# Shaping a minibinder against geranylgeranyl reductase

The target is geranylgeranyl reductase from Prochlorococcus.

Target sequence: MIEFDVVIIGGGLSGSSTALNLSKKGYSVLIIDKEKLQDYKPCAGGMASSMQRFLPLDIKDSIESKIKNVEFRWKATDNVTADLTGESPFWIIKREKLDQLLLDESLSNGAQIMRPLFIEKIIKENDKWEITCNNKIKYKSKFLVVADGSQSKWASYFNLGPKKPKFANTISLRLKGLGDIPKDAVRFEFGFIKYGFAWAFPLRESLNIGLGTFINNGLVENQAINKQVIRSFGFDDFTYKTTSKKLRIWNGFHSINGDQVLAVGDAASLCDPFLAEGIRPSLISSFYAAEYIDQCLAGKVDDLNLYTKKINNIWGKSMAWGKRIAQVFYRFPRTGYQLGVKRKTAPKRIAQILSGEMSYEDIAKRVIRRLLTKSGT

Starting binder sequence: FGEEVDEVFPRFARQLYDVEQARERRLRAGEDPARVEAESLAIEERHLRGALRRLAAAFRKKAAQ

Modelled complex:
């Protein structure tokens, strides 16, 4: 029986980030992942540069583009743009590079990984977790981190997050070249996809393209719509392959910890329900998971309840506003574009959300304060 | 607190639904699409302003307690 301080289920972004944060603190960490690391990640890769503060290493080698402008369109017309403020406010990272960088740094700090390895059973015995895998080896740990992504079985098993998770459905692809997308811009396309939007995020020599829907049974792949979207980004002659992914979106205030166990990232249902961002909450939750596990292992606190409270406060409150906005916007996207996106100040506010300068909560408080001090505005 | 705030958004959505239904009926009846669109947006903008005022009132009431 092999013993660790922490076992992490899943070796994606949130799992490897949690492992790095814990191994840099000197704890023994095992990552168990049922899948091999893949050469392609179905992720736009957008990341506010301020998220570097949640990572204990420089990620510059994973940065493909630095973004200064955001474009919005309705059915390839009705263009709206905003400049991002600051020196390097928003990055497009290549997830394959970032995930590998985090994992390699974790291993160099003494973390271990078993991949591929399937977990058959988890029980608690004598105040520790006993994890039985398909190699018939039993692993033991004081703490367990659920980082197994949007399709998490273990989040449900441990009653972490909403009892009935909610999903946005996405289709992702990568094309060689940038089409008509400037190297320093991202584009959001509305009106082609019912209850959602499409995006184009530039890498160095290719374009991450995605389509997402936030309401109902989700996006059924439609080749005609896919081709319209790809053409709207300036491609005339192309072949493509799609990858489908469900995003486990934020759906209310729920506990994301139990006794000696917590969830991070997509497994914790932390994905932004309006903009579909998963990188930011994965990095934030991984950082604080390590902080509160450390406090428990150091004998400073007796349980993980402060982790849920912290994430609800710094992320959940903002996501509650994002959910309110999404519930209206995606049901009435024409109205949302005409009266929301095209409002004189809204493109700047959306750019500020993307860069991390403001949260949805900050914007809501600003709007409310303005209405309370001036009647009719 | 969240109760009053959380009622604003569903009410606004119901108002927008009614506008959408009226818009569809006017288009089926053969009214000018540009006129239908402009008038529908004007009504939707009035509903948006009302929703924002109700949101501010909810926060004013909480601050008084």

The site is a largely helical surface where hydrophobic residues, including Trp321, Val328, Phe332, Leu339, Ile368 and Leu372, lie alongside the positively charged Arg324 and Arg334. The 65-residue minibinder meets it with two helices. Below, residues numbered up to 65 are the binder's, and those in the hundreds are the target's.

All structures and binding outcomes here are computed, not measured. Each variant is made from, and compared with, the best design so far, called the incumbent.

## The second helix and the target's leucines

Which better describes the variant with Leu41Phe, Leu52Ile and Ala56Lys: a stronger predicted binder than the incumbent, or a weaker one? A far weaker one. In the starting design, Leu41 rests against Gln338 and Leu339, Leu52 grazes Val367 and Leu371, and Ala56 sits against Leu371 and Leu372. The variant cannot be placed reliably on the target. A charged lysine among leucines is a plausible problem, though any of the changes could be responsible.

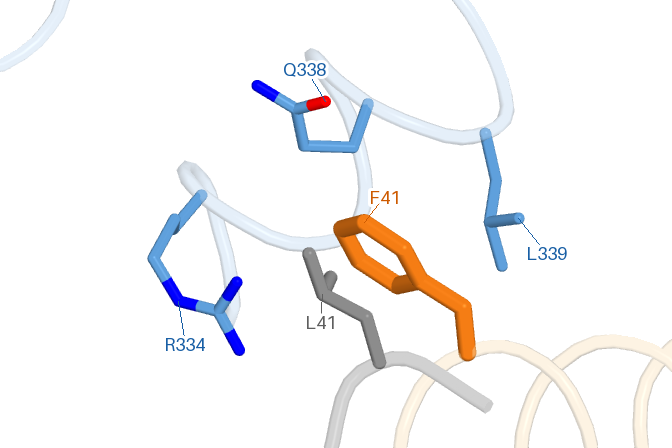
Leu41Phe, with the old side chain in gray, the new one in orange, and target residues Arg334, Gln338 and Leu339 in blue. Dashes in these pictures mark polar contacts in a single prediction; only those that persist from model to model count as bonds in the text.

## The ends of the first helix

Suppose Gly2Glu were present. Would predicted binding become poorer? No, it improves. Gly2 has no stable contact with the target, whereas glutamate forms a salt bridge with Arg324, already a partner of the binder's Asp6. The added charge pairing probably explains the gain, and this variant becomes the incumbent.

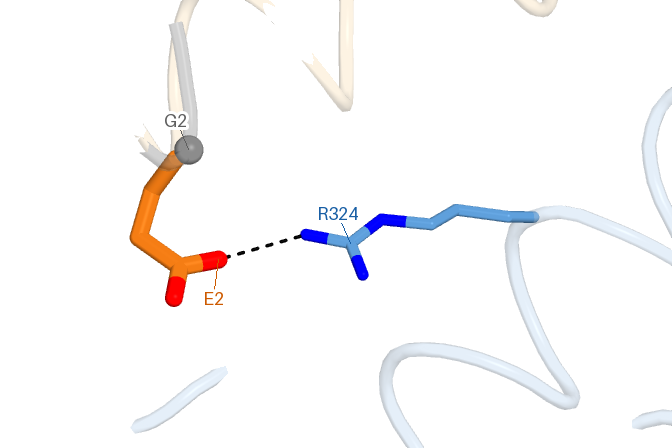
Gly2Glu beside the target's Arg324.

Glu24Lys: keep or toss, binding-wise? Either, since predicted binding is about the same. Neither side chain at this first-helix position engages the target steadily, which may be why reversing the charge matters so little. The incumbent retains Glu24.

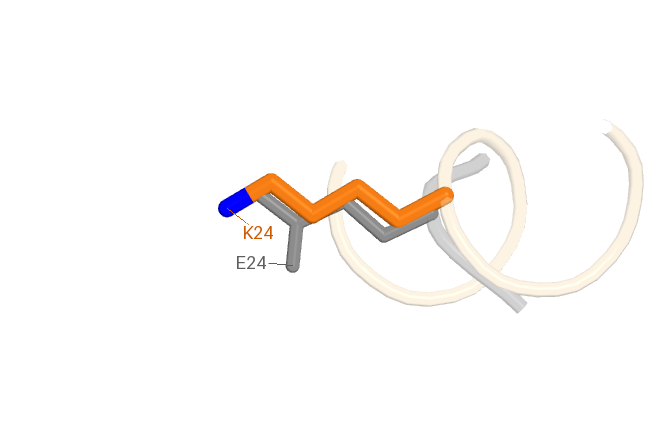
Glu24Lys, with no target residue near enough to draw.

## The contact faces of both helices

How does the variant with Val5Ile, Tyr17Phe and Leu41Glu compare with the incumbent in predicted affinity? It falls far short. Position 5 still lies against Trp321 and Arg324, and position 17 against Phe332, but Glu41 only brushes the Gln338 and Leu339 that leucine covers. Nearby, Glu37 and Glu45 lose packing, although Glu45 gains a salt bridge with Arg343. Putting a charge at a hydrophobic contact is the likeliest cost, but that change is not tested alone.

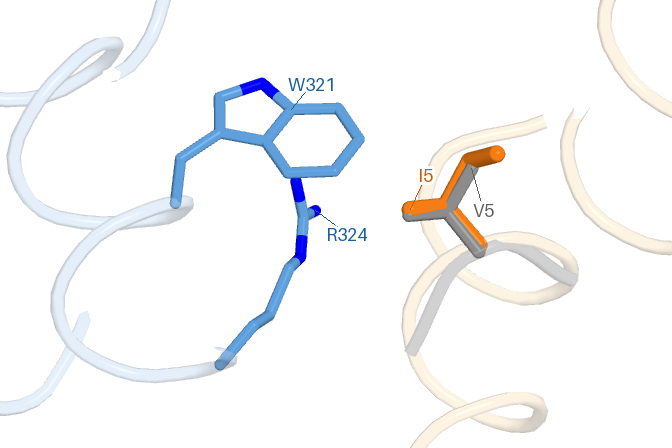
Val5Ile with the target's Trp321 and Arg324.

Is the Ala13Phe variant expected to be a stronger binder or a weaker one? A much weaker one. Alanine, midway along the first helix, scarcely reaches Val328 and Phe332. Phenylalanine presses against both, plus Gln327 and Arg331, and Glu45 again pairs with Arg343. These added contacts do not explain the loss; perhaps the ring is too bulky for the helix to settle comfortably.

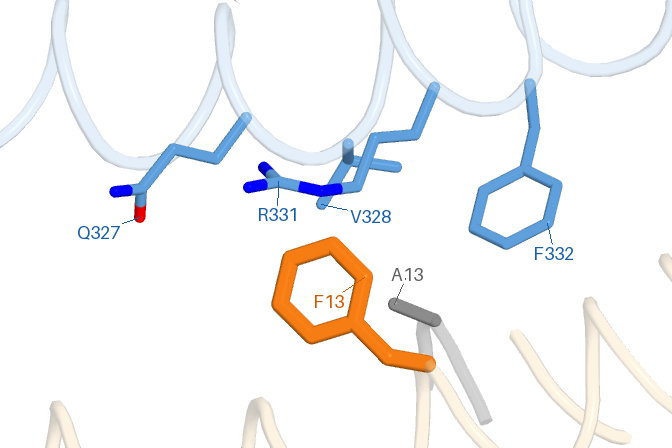
Ala13Phe among the target's Gln327, Val328, Arg331 and Phe332.

Suppose Phe9Ile, Arg23Asn and Glu37His were present. Would this be a poorer binder? Yes, far poorer in the prediction. Phe9 spans Trp321, Arg324, Gln327 and Val328, while isoleucine merely skims Arg324 and Val328. Asn23 removes a like-charge encounter with Arg334 but also the packing there, and His37 touches Arg334 without glutamate's salt bridge. The Glu2 bridge disappears too, and Trp321 gains the binder's Phe1 while losing Phe59. Both lost packing and lost charge pairs may contribute.

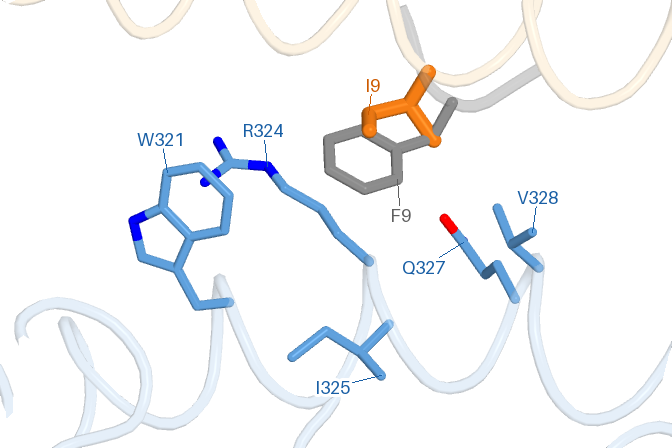
Phe9Ile with the target's Trp321, Arg324, Ile325, Gln327 and Val328.

Leu41Met, Glu44Ile and Glu45Asp: keep or toss? Toss; modelled binding worsens sharply. On the second helix, Glu44 makes a salt bridge with Arg334 and a hydrogen bond to Thr335. Isoleucine can make neither, though it lies against Thr335 and Leu339. Met41 and Asp45 both give up Leu339, with Asp45 pairing with Arg343 instead. Losing Glu44's polar bonds is a reasonable suspect, but the effects cannot be separated.

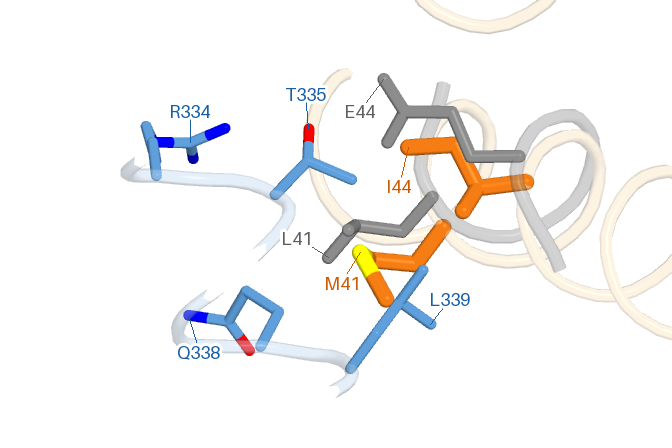
Glu44Ile and Leu41Met facing the target's Arg334, Thr335, Gln338 and Leu339.

How does Val5Glu compare with the incumbent in computed affinity? It falls short. Valine touches both Trp321 and Arg324, while glutamate keeps only Arg324, and Glu2 loses its salt bridge. An acid near an arginine looks attractive, yet this one appears to sacrifice hydrophobic contact and disturb an existing pair without forming its own.

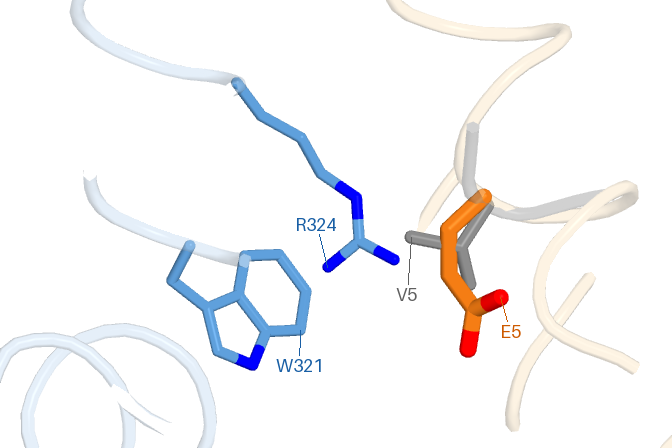
Val5Glu next to the target's Trp321 and Arg324.

Do Val5Pro, Phe12His and Tyr17Arg together make a stronger or a weaker predicted binder? A far weaker one. The original residues cover Trp321, Arg324, Val328 and Phe332, and the variant has no dependable bound arrangement to compare. Proline may distort the first helix, while histidine and arginine make its hydrophobic face more polar.

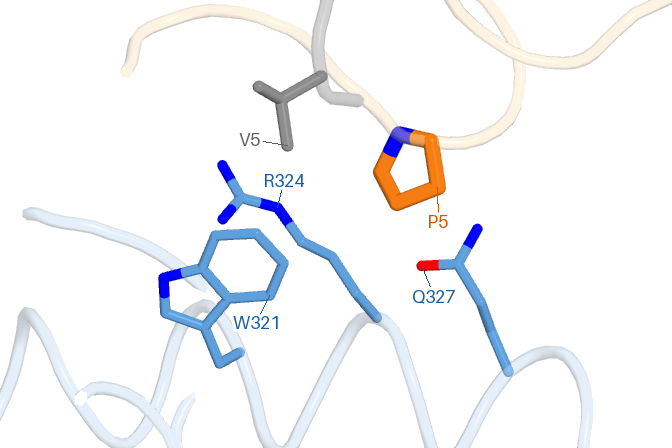
Val5Pro, laid onto the earlier design's pose, with the target's Trp321, Arg324 and Gln327.

Suppose the binder carried Phe9His, Tyr17Met and Leu48Phe. Would its predicted binding suffer? Yes, greatly. His9 keeps Gln327 and Val328 but lets go of Trp321 and Arg324. Met17 still meets Phe332, although Glu20 no longer does, and Phe48 leans on Arg343, which leucine hardly reaches. This result and the earlier one involving Phe9Ile suggest that position 9 suits a large hydrophobic ring, though neither isolates it.

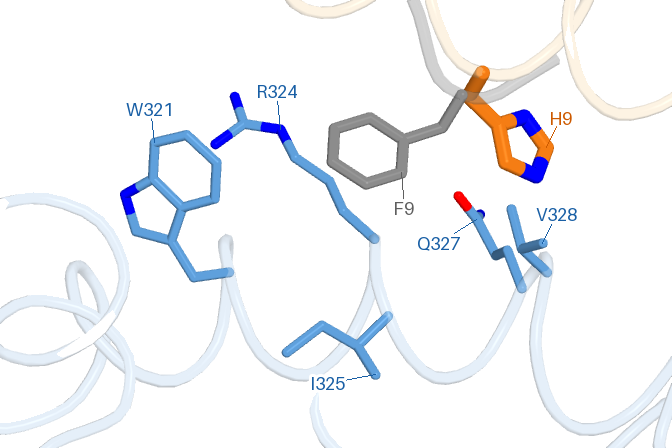
Phe9His with the target's Trp321, Arg324, Ile325, Gln327 and Val328.

## Around Val328 and its neighbours

Ala13Ile, Glu24Lys and Leu48Ile: keep or toss? Keep; predicted binding improves, and all three enter the incumbent. Ile13 settles against Val328 and Phe332, plausibly filling space that alanine leaves empty and phenylalanine overfills. Ile48 meets Leu339, while Lys24 still has no steady partner. Elsewhere, Glu2 reaches Phe253, Glu45 trades Leu339 for a bridge with Arg343, Phe9 leaves Trp321, and Leu16 leaves Thr335. Since Glu24Lys alone is neutral, one or both isoleucines probably supply the gain.

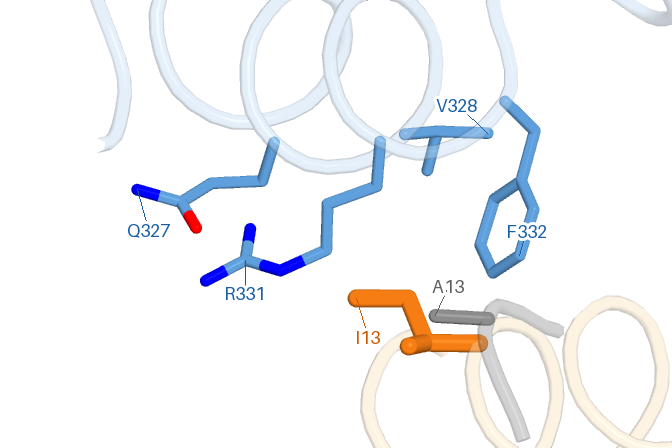
Ala13Ile among the target's Gln327, Val328, Arg331 and Phe332.

How does a variant with Ile13Tyr, Leu16Lys and Arg60Ile compare in expected affinity? It falls far below the incumbent. Before the changes, Ile13 and Leu16 share Phe332, and Arg60 lies along Leu372; afterwards, no trustworthy placement emerges. Tyrosine may crowd position 13, as suspected for phenylalanine, and lysine brings charge to a hydrophobic contact.

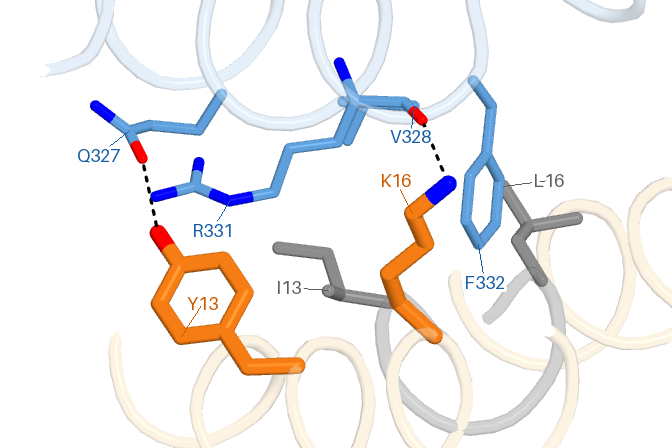
Ile13Tyr and Leu16Lys with the target's Gln327, Val328, Arg331 and Phe332.

Which describes Phe12Leu: a stronger modelled binder, or a weaker one? A far weaker one. Both side chains touch Val328, while Ile13 gains Arg331 and Glu2 loses Phe253. These modest shifts do not account for so large a drop.

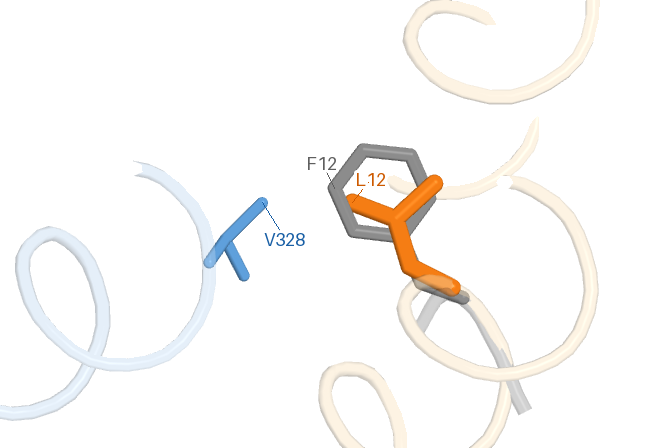
Phe12Leu beside the target's Val328.

Suppose Val5Ile, Phe12Leu and Asp18Pro were present together. Would predicted binding be poorer? No, it is better, and all three are kept. Ile5 retains Trp321 and Arg324, Leu12 retains Val328, and position 18 has no lasting target contact before or after. Phe9 now engages Trp321 and Gln327, and Ile13 reaches Arg331, while the Glu2 contact with Phe253 and the Glu45 bridge disappear. Phe12Leu is costly alone, so its effect evidently depends on its companions, which may reseat the first helix.

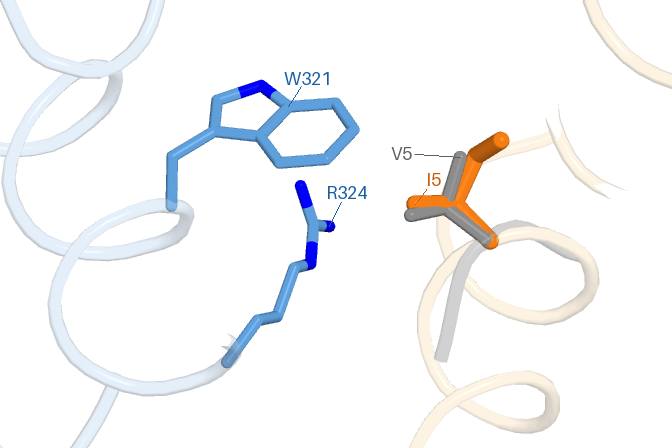
Val5Ile against the target's Trp321 and Arg324.

## The interface as a whole

This last variant is the best overall, with a confidently modelled interface and far better predicted binding than the start. It carries Gly2Glu, Val5Ile, Phe12Leu, Ala13Ile, Asp18Pro, Glu24Lys and Leu48Ile.

Final binder sequence: FEEEIDEVFPRLIRQLYPVEQARKRRLRAGEDPARVEAESLAIEERHIRGALRRLAAAFRKKAAQ

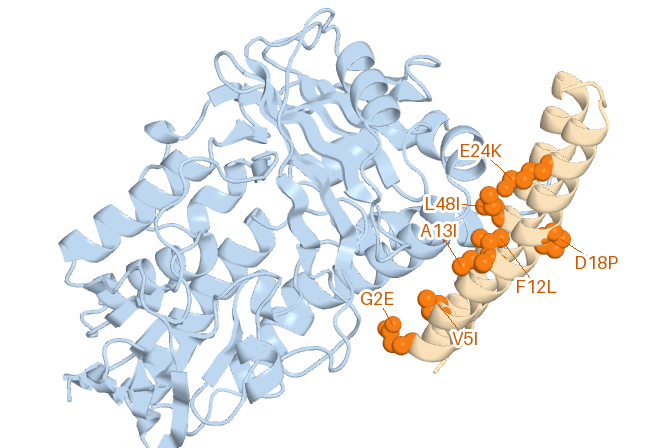
The final complex, with the target in pale blue, the binder in pale orange, and side chains that differ from the start as orange spheres.

The predictions favor a hydrophobic first-helix face over Trp321, Val328 and Phe332: valine or isoleucine at 5, phenylalanine at 9, medium-sized isoleucine at 13, and Leu16 and Tyr17. Position 12 takes phenylalanine or, in suitable company, leucine. On the second helix, Leu41 and Ile48 cover Leu339, while Leu55 and Phe59, never varied, cover Trp321 and Ile368. Acids complement the target's arginines, with Glu2 and Asp6 at Arg324, and Glu20, Glu37 and Glu44 at Arg334.

The predictions disfavor an aromatic ring at 13 and glutamate at 5. Less certainly, because the changes come in groups, they also argue against replacing Phe9, placing charges at 16, 41 or 56, and removing the acids that pair with Arg334.